The surface this antibody covers is a patch of helices and loops on an AlpA family phage regulatory protein from Nitrobacteraceae, where hydrophobic side chains lie among charged ones. All structures and binding outcomes here are computed, and only experiments could confirm them.

The target, which may be one domain of the protein: MSVANPEFLLPTEVEKITRLRDPTRQRMEKRGLFPRRIRISPHRFGWRCTEINAWVADPEGWAKRPGGR

The starting antibody Fv: VH: QVQLVESGGVVVQPGGSLRLSCAASGFDFLYYFMHWVRQAPGKGLEWVSLIDMFSDIIHYSDSVKGRFTISRDNSKNSLYLQMNSLRTEDTALYYCAKLNLGLGGRQYFGAWGQGTLVTVSS VL: QSVLTQPPSASGTPGQRVTISCSGSSAIGGGSSINWYQHLPGTAPKLLIYSNDKRASGVPDRFSGSKSGTSASLAISGLQSEDEADYYCAARDRKGRMVFGGGTKLTVL

Predicted starting complex, target first:
Amino acid sequence: MSVANPEFLLPTEVEKITRLRDPTRQRMEKRGLFPRRIRISPHRFGWRCTEINAWVADPEGWAKRPGGR
Amino acid sequence: QVQLVESGGVVVQPGGSLRLSCAASGFDFLYYFMHWVRQAPGKGLEWVSLIDMFSDIIHYSDSVKGRFTISRDNSKNSLYLQMNSLRTEDTALYYCAKLNLGLGGRQYFGAWGQGTLVTVSS
Amino acid sequence: QSVLTQPPSASGTPGQRVTISCSGSSAIGGGSSINWYQHLPGTAPKLLIYSNDKRASGVPDRFSGSKSGTSASLAISGLQSEDEADYYCAARDRKGRMVFGGGTKLTVL
């Protein structure tokens, strides 16, 4: 774990990394094609940094993963 | 194996229209931004347009805005470029390219087609 | 629009090391990674280097890339006649559009 890899990424950080806008990410999440957002506080959603990095490195392999083991 | 095959390039007159196609195979088309890149005779590579997986994000180079329309059909694994109001400077070999992501949001073209030649002349 | 500047030509003799530069303060200095493509006449462009310094599959180890500050370089050691080609650097702009350098024509003497 490094200072450059926080545990969670916010929507704006995910958009910067993936260049995907939120409606596109929502459609992909619903189809199991993108890491699912999680609630990180009562009013905020985020994504696990490790999952975003895994998806970026191999988006096709992401869809083949066993359901979140 | 990853393949991209462009088609539709022909000789057309200035002011004319033409639709290019790119057939994709060997990878899951839905996961990737797709791009068009062209090379005019004696010139370098010029990026033309991009489209995301669901056609939500679309961008064009300034040289083609308002004249070209990129689209895709994910059920047919196909990318398209509708070119209208063609000019002689649009004469080029047109490539489709698959954008790959790397760690940290890095991006590169991991695969290219062989290109289809568009000639715009009187 | 190109914000990446390359020399228009370079040359070397077989066995030499040749370096092709790519500069662009806003794109390179903004943390965008640099890719390098080889374009042989009559063929599709081919990815050589991605993420600044990583060789694509099948690319000989005599090709290497680096990035420092506002500049990037492609180095070819042990130059061979088949290395005669056009070479392009590329980066993503802030809108996510790919920008190519103007290209460098490498001649192997």

Numbering is sequential along each chain. Antibody residues are marked HC (heavy chain) or LC (light chain), and unmarked residues belong to the target.

Would HC D28T+F33L+I57L+G104H be a gain or a loss for binding? A large predicted loss against the starting design. Originally, HC Asp28 hydrogen-bonds through its backbone to Glu60, HC Phe33 rests on Arg19 and Leu20, HC Ile57 touches Leu20 and Arg21, and HC Gly104 grazes Ile17. The mutant cannot be placed reliably on the target, so its contacts are unknown and no single replacement can be blamed.

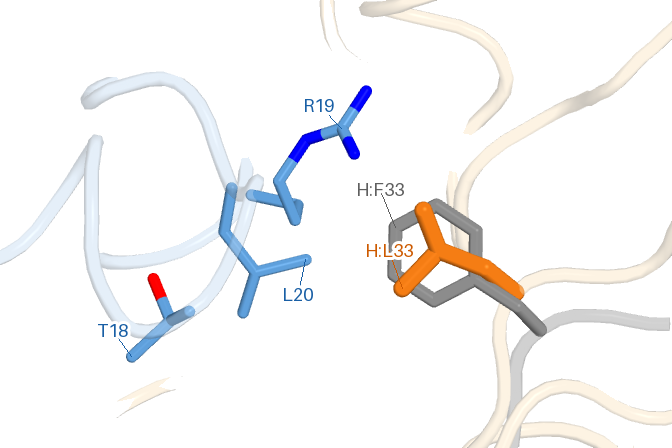
HC F33L beside Thr18, Arg19 and Leu20, with the old side chain gray, the new one orange and the target's residues blue. Here and below, any dashes link polar atoms that lie close in one sampled model; the text goes by what most predictions agree on, which may be fewer bonds.

Is HC Y31F+I57T worth keeping? Yes, predicted binding improves greatly, and this becomes the running best. HC Phe31 sheds the tyrosine hydroxyl but covers the same Leu33, Pro59, Glu60 and Ala63, a largely nonpolar patch. The smaller HC Thr57 only brushes Arg19 and Arg21, where isoleucine lay against Leu20 and Arg21. These contacts do not explain so large a gain.

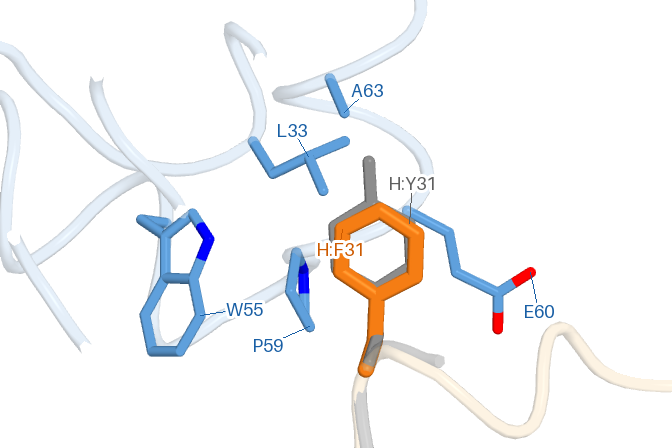
HC Y31F with Leu33, Trp55, Pro59, Glu60 and Ala63.

Does HC F33L+D52G+F54L+L101I make a better or a worse binder? A far worse one in the prediction, with no trustworthy pose. It removes the HC Phe33 ring from Arg19 and Leu20 and the HC Phe54 ring from Thr24 and Arg27. It also alters HC Asp52, which skims Leu20 and Thr24, and HC Leu101, which meets Val56. HC F33L has now appeared in two collapses, making it a suspect, though never on its own.

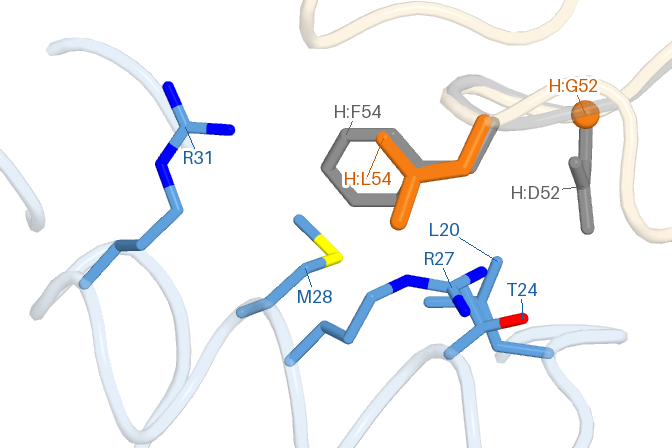
HC F54L+D52G laid onto the earlier design's pose, near Leu20, Thr24, Arg27, Met28 and Arg31.

Is HC L30S+Y32E a gain or a loss? A heavy computed loss, again without a dependable pose. HC Leu30 has only glancing contact with Arg31 and Leu33, but HC Tyr32 lies against Pro59 and Glu60 and hydrogen-bonds to the latter. Glutamate would remove that ring and put a negative charge beside Glu60, a plausible source of trouble.

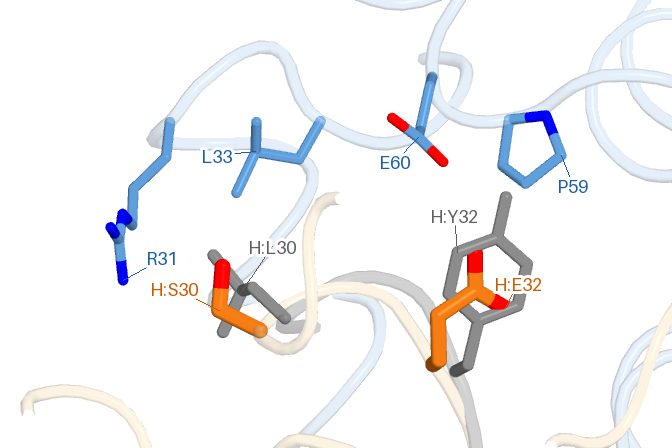
HC Y32E+L30S laid onto the earlier design's pose, near Arg31, Leu33, Pro59 and Glu60.

Would HC F31K+T57W be worth adopting? No, modelled binding falls sharply, and the antibody has no clear placement. Lysine might seem a good partner for Glu60, but HC Phe31 also covers Leu33, Pro59 and Ala63, where a charge is probably unwelcome. Tryptophan could also crowd Arg19 and Arg21, which HC Thr57 only just reaches.

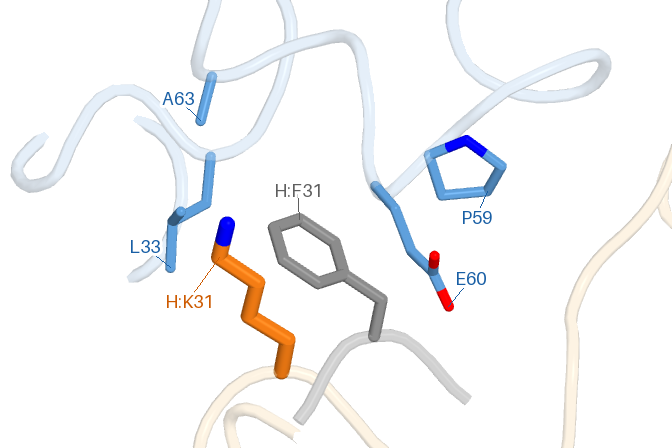
HC F31K with Leu33, Pro59, Glu60 and Ala63.

Does HC Y32F+F33W turn this into a better or a worse binder? A much worse one, by prediction. HC Phe32 still touches Glu60 but loses the tyrosine's hydrogen bond and its contact with Pro59. HC Trp33 sits on Arg19 and Leu20 just as phenylalanine does. The missing hydroxyl is the visible change, although the bulkier tryptophan may cost something too.

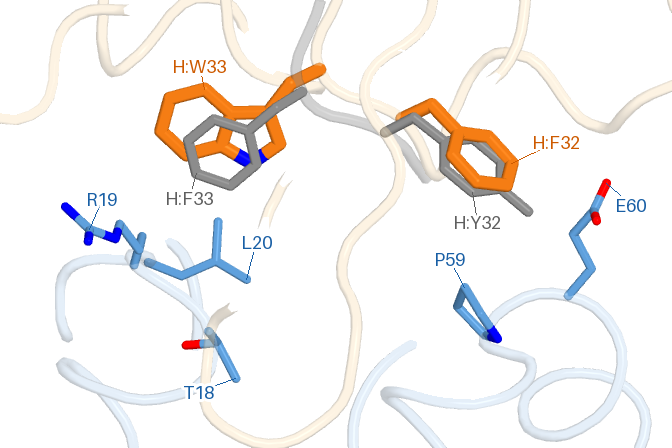
HC F33W+Y32F with Thr18, Arg19, Leu20, Pro59 and Glu60.

Would HC F31L+D56N bring a gain or a loss? A predicted loss. HC Leu31 keeps Leu33, Pro59 and Glu60 but no longer reaches Ala63. Neutral HC Asn56 preserves the hydrogen bond to Thr24 while giving up aspartate's salt bridge with Arg27. Nearby residues gain contact with Leu33 and Thr24, evidently too little to compensate, and HC Leu101 leaves Val56.

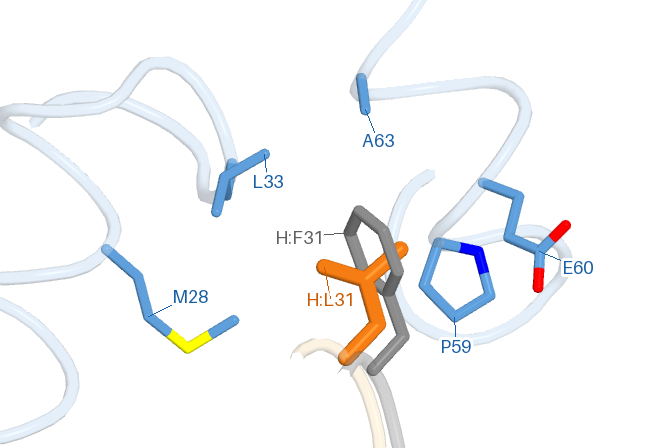
HC F31L with Met28, Leu33, Pro59, Glu60 and Ala63.

Is HC F33Y worth keeping? No, binding is expected to decline. The tyrosine stays on Leu20 and hydrogen-bonds to the backbone of Arg19, but loses phenylalanine's packing against that residue. HC Asp56 adds a backbone hydrogen bond to Arg21, while HC Leu101 slips off Val56. This lone replacement suggests that close nonpolar packing is worth more here than extra hydrogen bonds.

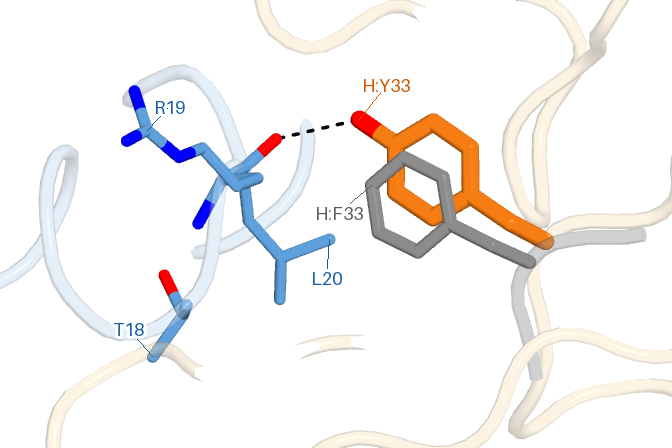
HC F33Y with Thr18, Arg19 and Leu20.

Is the binder better or worse with HC F54L + LC R92K? Better in the prediction, and both join the running best. HC Leu54 keeps the ring's contacts with Thr24 and Arg27 and adds Met28, a natural partner for an aliphatic side chain. LC Arg92 held a positive charge near Arg19, whereas LC Lys92 makes no lasting contact here. Improved packing and reduced repulsion could each contribute. Evidently HC F54L is tolerable, despite its presence in an earlier collapse.

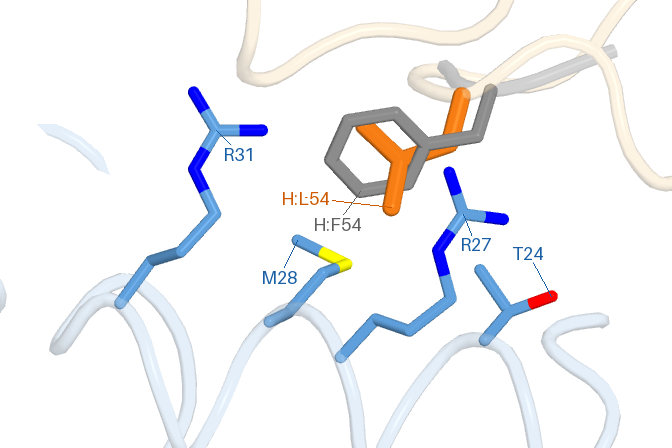
HC F54L with Thr24, Arg27, Met28 and Arg31.

Would HC L30I be a gain or a loss? A computed gain, and it is carried forward. Leucine and isoleucine both lie against Leu33, so the contacts offer no explanation. Branching closer to the backbone may improve the fit or steady the loop.

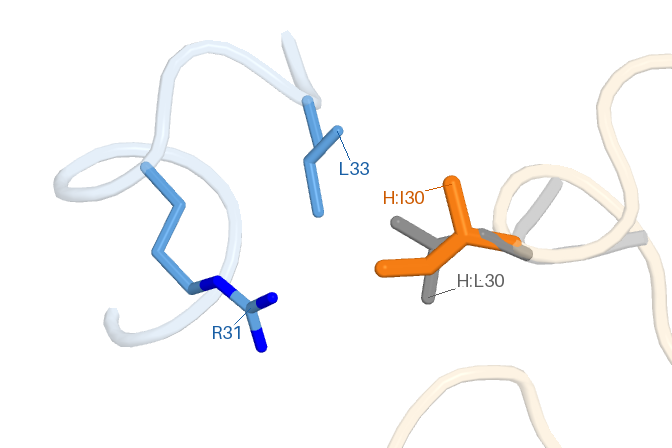
HC L30I with Arg31 and Leu33.

Is there reason to adopt HC G102A+Q107I? Not especially, since predicted binding barely changes and the running best stands. HC Ala102 grazes Val56 as glycine did, and HC Ile107 loses glutamine's faint contact with Arg19. LC Gly96 gains a backbone hydrogen bond to Arg19, with no apparent net benefit.

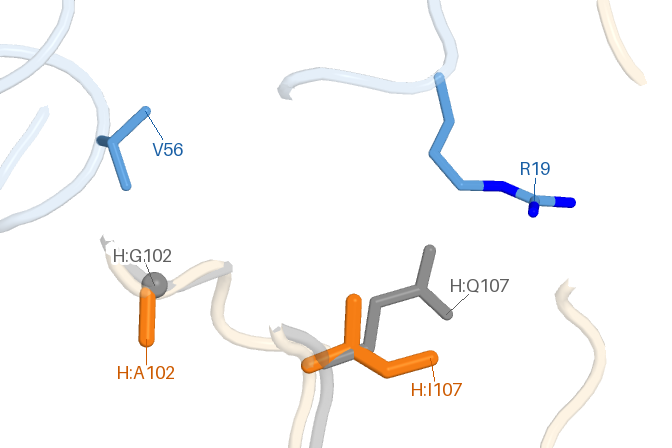
HC Q107I+G102A with Arg19 and Val56.

Does HC Q107I alone make a better or a worse binder? Neither, as it is computed to be comparable, and it is left out. This time the isoleucine does settle against Arg19, and the LC Gly96 hydrogen bond reappears. More contact does not necessarily mean stronger predicted binding.

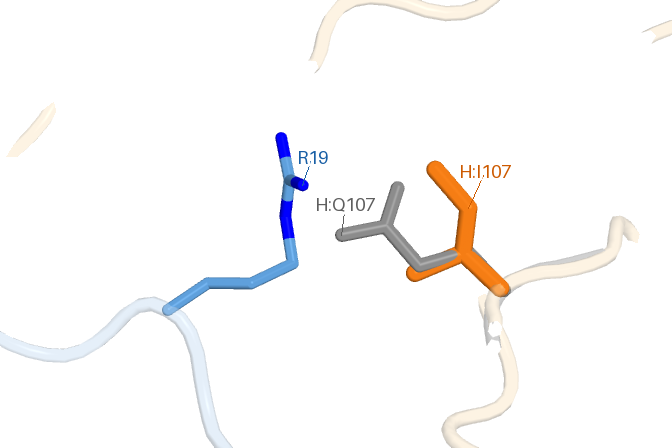
HC Q107I beside Arg19.

Is HC R106K+Q107I a gain or a loss? Neither, according to the prediction, so nothing is adopted. HC Ile107 again leans on Arg19, while neither arginine nor lysine at HC 106 engages the target consistently. This stretch of the loop seems tolerant of such changes.

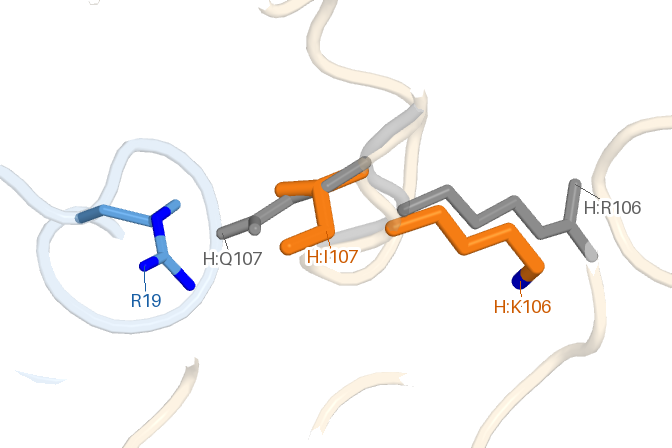
HC Q107I+R106K beside Arg19.

Would HC Y32H+L101I be worth keeping? No, predicted binding drops steeply. HC His32 retains a hydrogen bond and packing with Glu60 but loses Pro59. HC Ile101 touches Thr18 and Val56, where leucine in the running best touches Thr18 and Trp55. HC Asp28 no longer sits close to the like charge of Glu60, yet that brings no rescue. Both phenylalanine and histidine at HC 32 lose Pro59, hinting that this contact matters, though neither is tried alone.

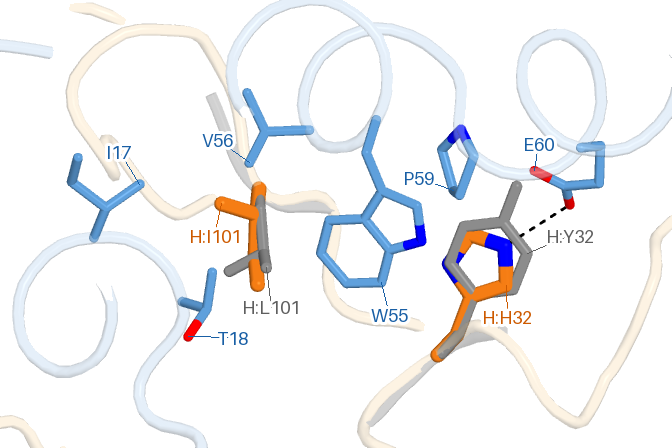
HC L101I+Y32H with Ile17, Thr18, Trp55, Val56, Pro59 and Glu60.

Does HC M53P+L103P + LC K92E+R94G give a better or a worse binder? A better one as modelled, and all four enter the running best. LC Lys92, which by now lies against the similarly charged Arg19, becomes a glutamate that forms a salt bridge with it. HC Pro53 keeps methionine's contacts with Leu20 and Met28 but lets go of Trp55. HC Pro103 loses leucine's contact with Asn53, and LC 94 has no stable contact before or after. Elsewhere, HC Gln107 settles on Arg19, HC Leu101 trades Trp55 for Val56, and HC Asp52 loses its packing on Leu20. The charge reversal is the most appealing explanation, but it is not isolated.

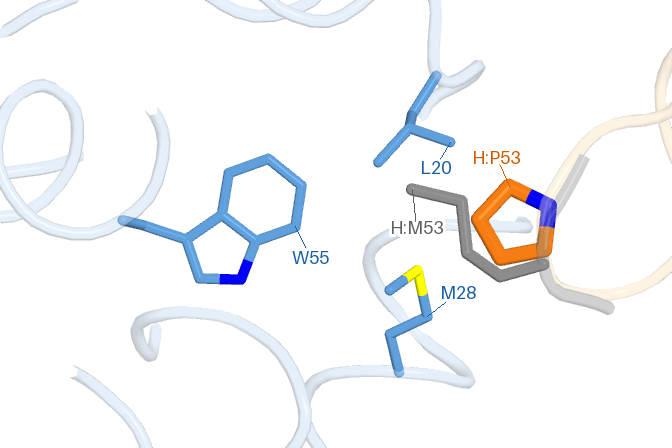
HC M53P with Leu20, Met28 and Trp55.

Would HC F31Y be a gain or a loss? Neither, with predicted binding about level, so phenylalanine stays. Tyrosine keeps Leu33, Pro59 and Glu60 and exchanges Ala63 for Trp55. Either ring seems to serve, which hints that HC I57T mattered in the early gain, although the surrounding sequence has since changed.

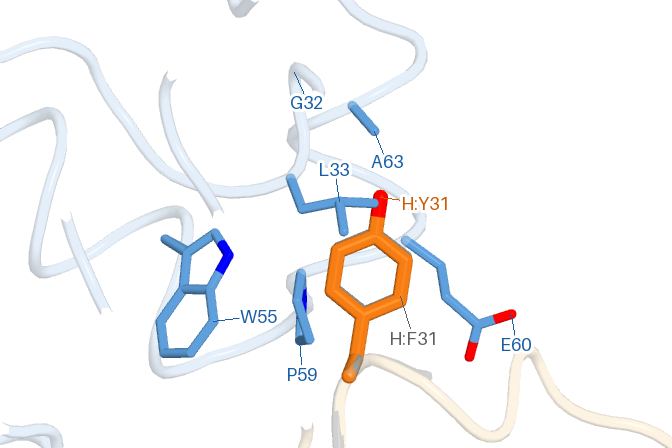
HC F31Y with Gly32, Leu33, Trp55, Pro59, Glu60 and Ala63.

The best design overall carries HC L30I+Y31F+M53P+F54L+I57T+L103P and LC R92E+R94G. Its interface is modelled with confidence, and it is predicted to bind far better than the start.

Its sequence: VH: QVQLVESGGVVVQPGGSLRLSCAASGFDFIFYFMHWVRQAPGKGLEWVSLIDPLSDTIHYSDSVKGRFTISRDNSKNSLYLQMNSLRTEDTALYYCAKLNLGPGGRQYFGAWGQGTLVTVSS VL: QSVLTQPPSASGTPGQRVTISCSGSSAIGGGSSINWYQHLPGTAPKLLIYSNDKRASGVPDRFSGSKSGTSASLAISGLQSEDEADYYCAAEDGKGRMVFGGGTKLTVL

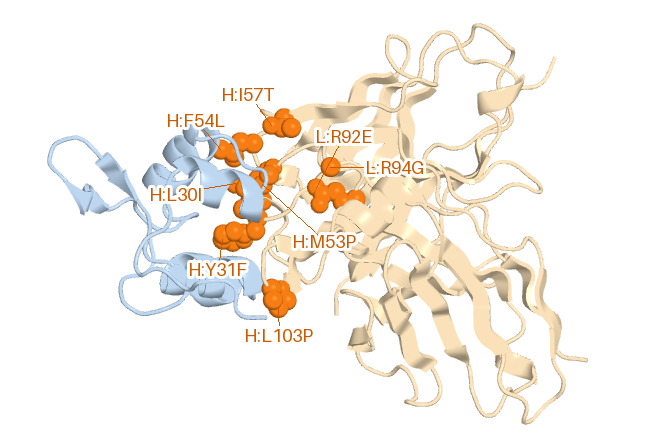
The whole final complex, with the target pale blue, the binder pale orange and the side chains that differ from the start as orange spheres.

What does this target want from a binder? Over Leu33, Pro59 and Glu60, the predictions favor isoleucine at HC 30, phenylalanine or tyrosine at HC 31, and tyrosine at HC 32, which both covers Pro59 and hydrogen-bonds to Glu60. They favor phenylalanine at HC 33 against Arg19 and Leu20. Compact nonpolar residues at HC 53 and HC 54 fit around Met28, with a small threonine at HC 57, though each arrives alongside other replacements. Acidic residues appear to suit the target's arginines, with HC Asp56 facing Arg27 and LC Glu92 facing Arg19.

The predictions argue against replacing HC Tyr32 or HC Phe33, even with similar rings. More tentatively, they discourage giving up the ring at HC 31, neutralizing HC Asp56, or placing positive charge beside Arg19. The replacements tried at HC 102, 106 and 107 offer little either way.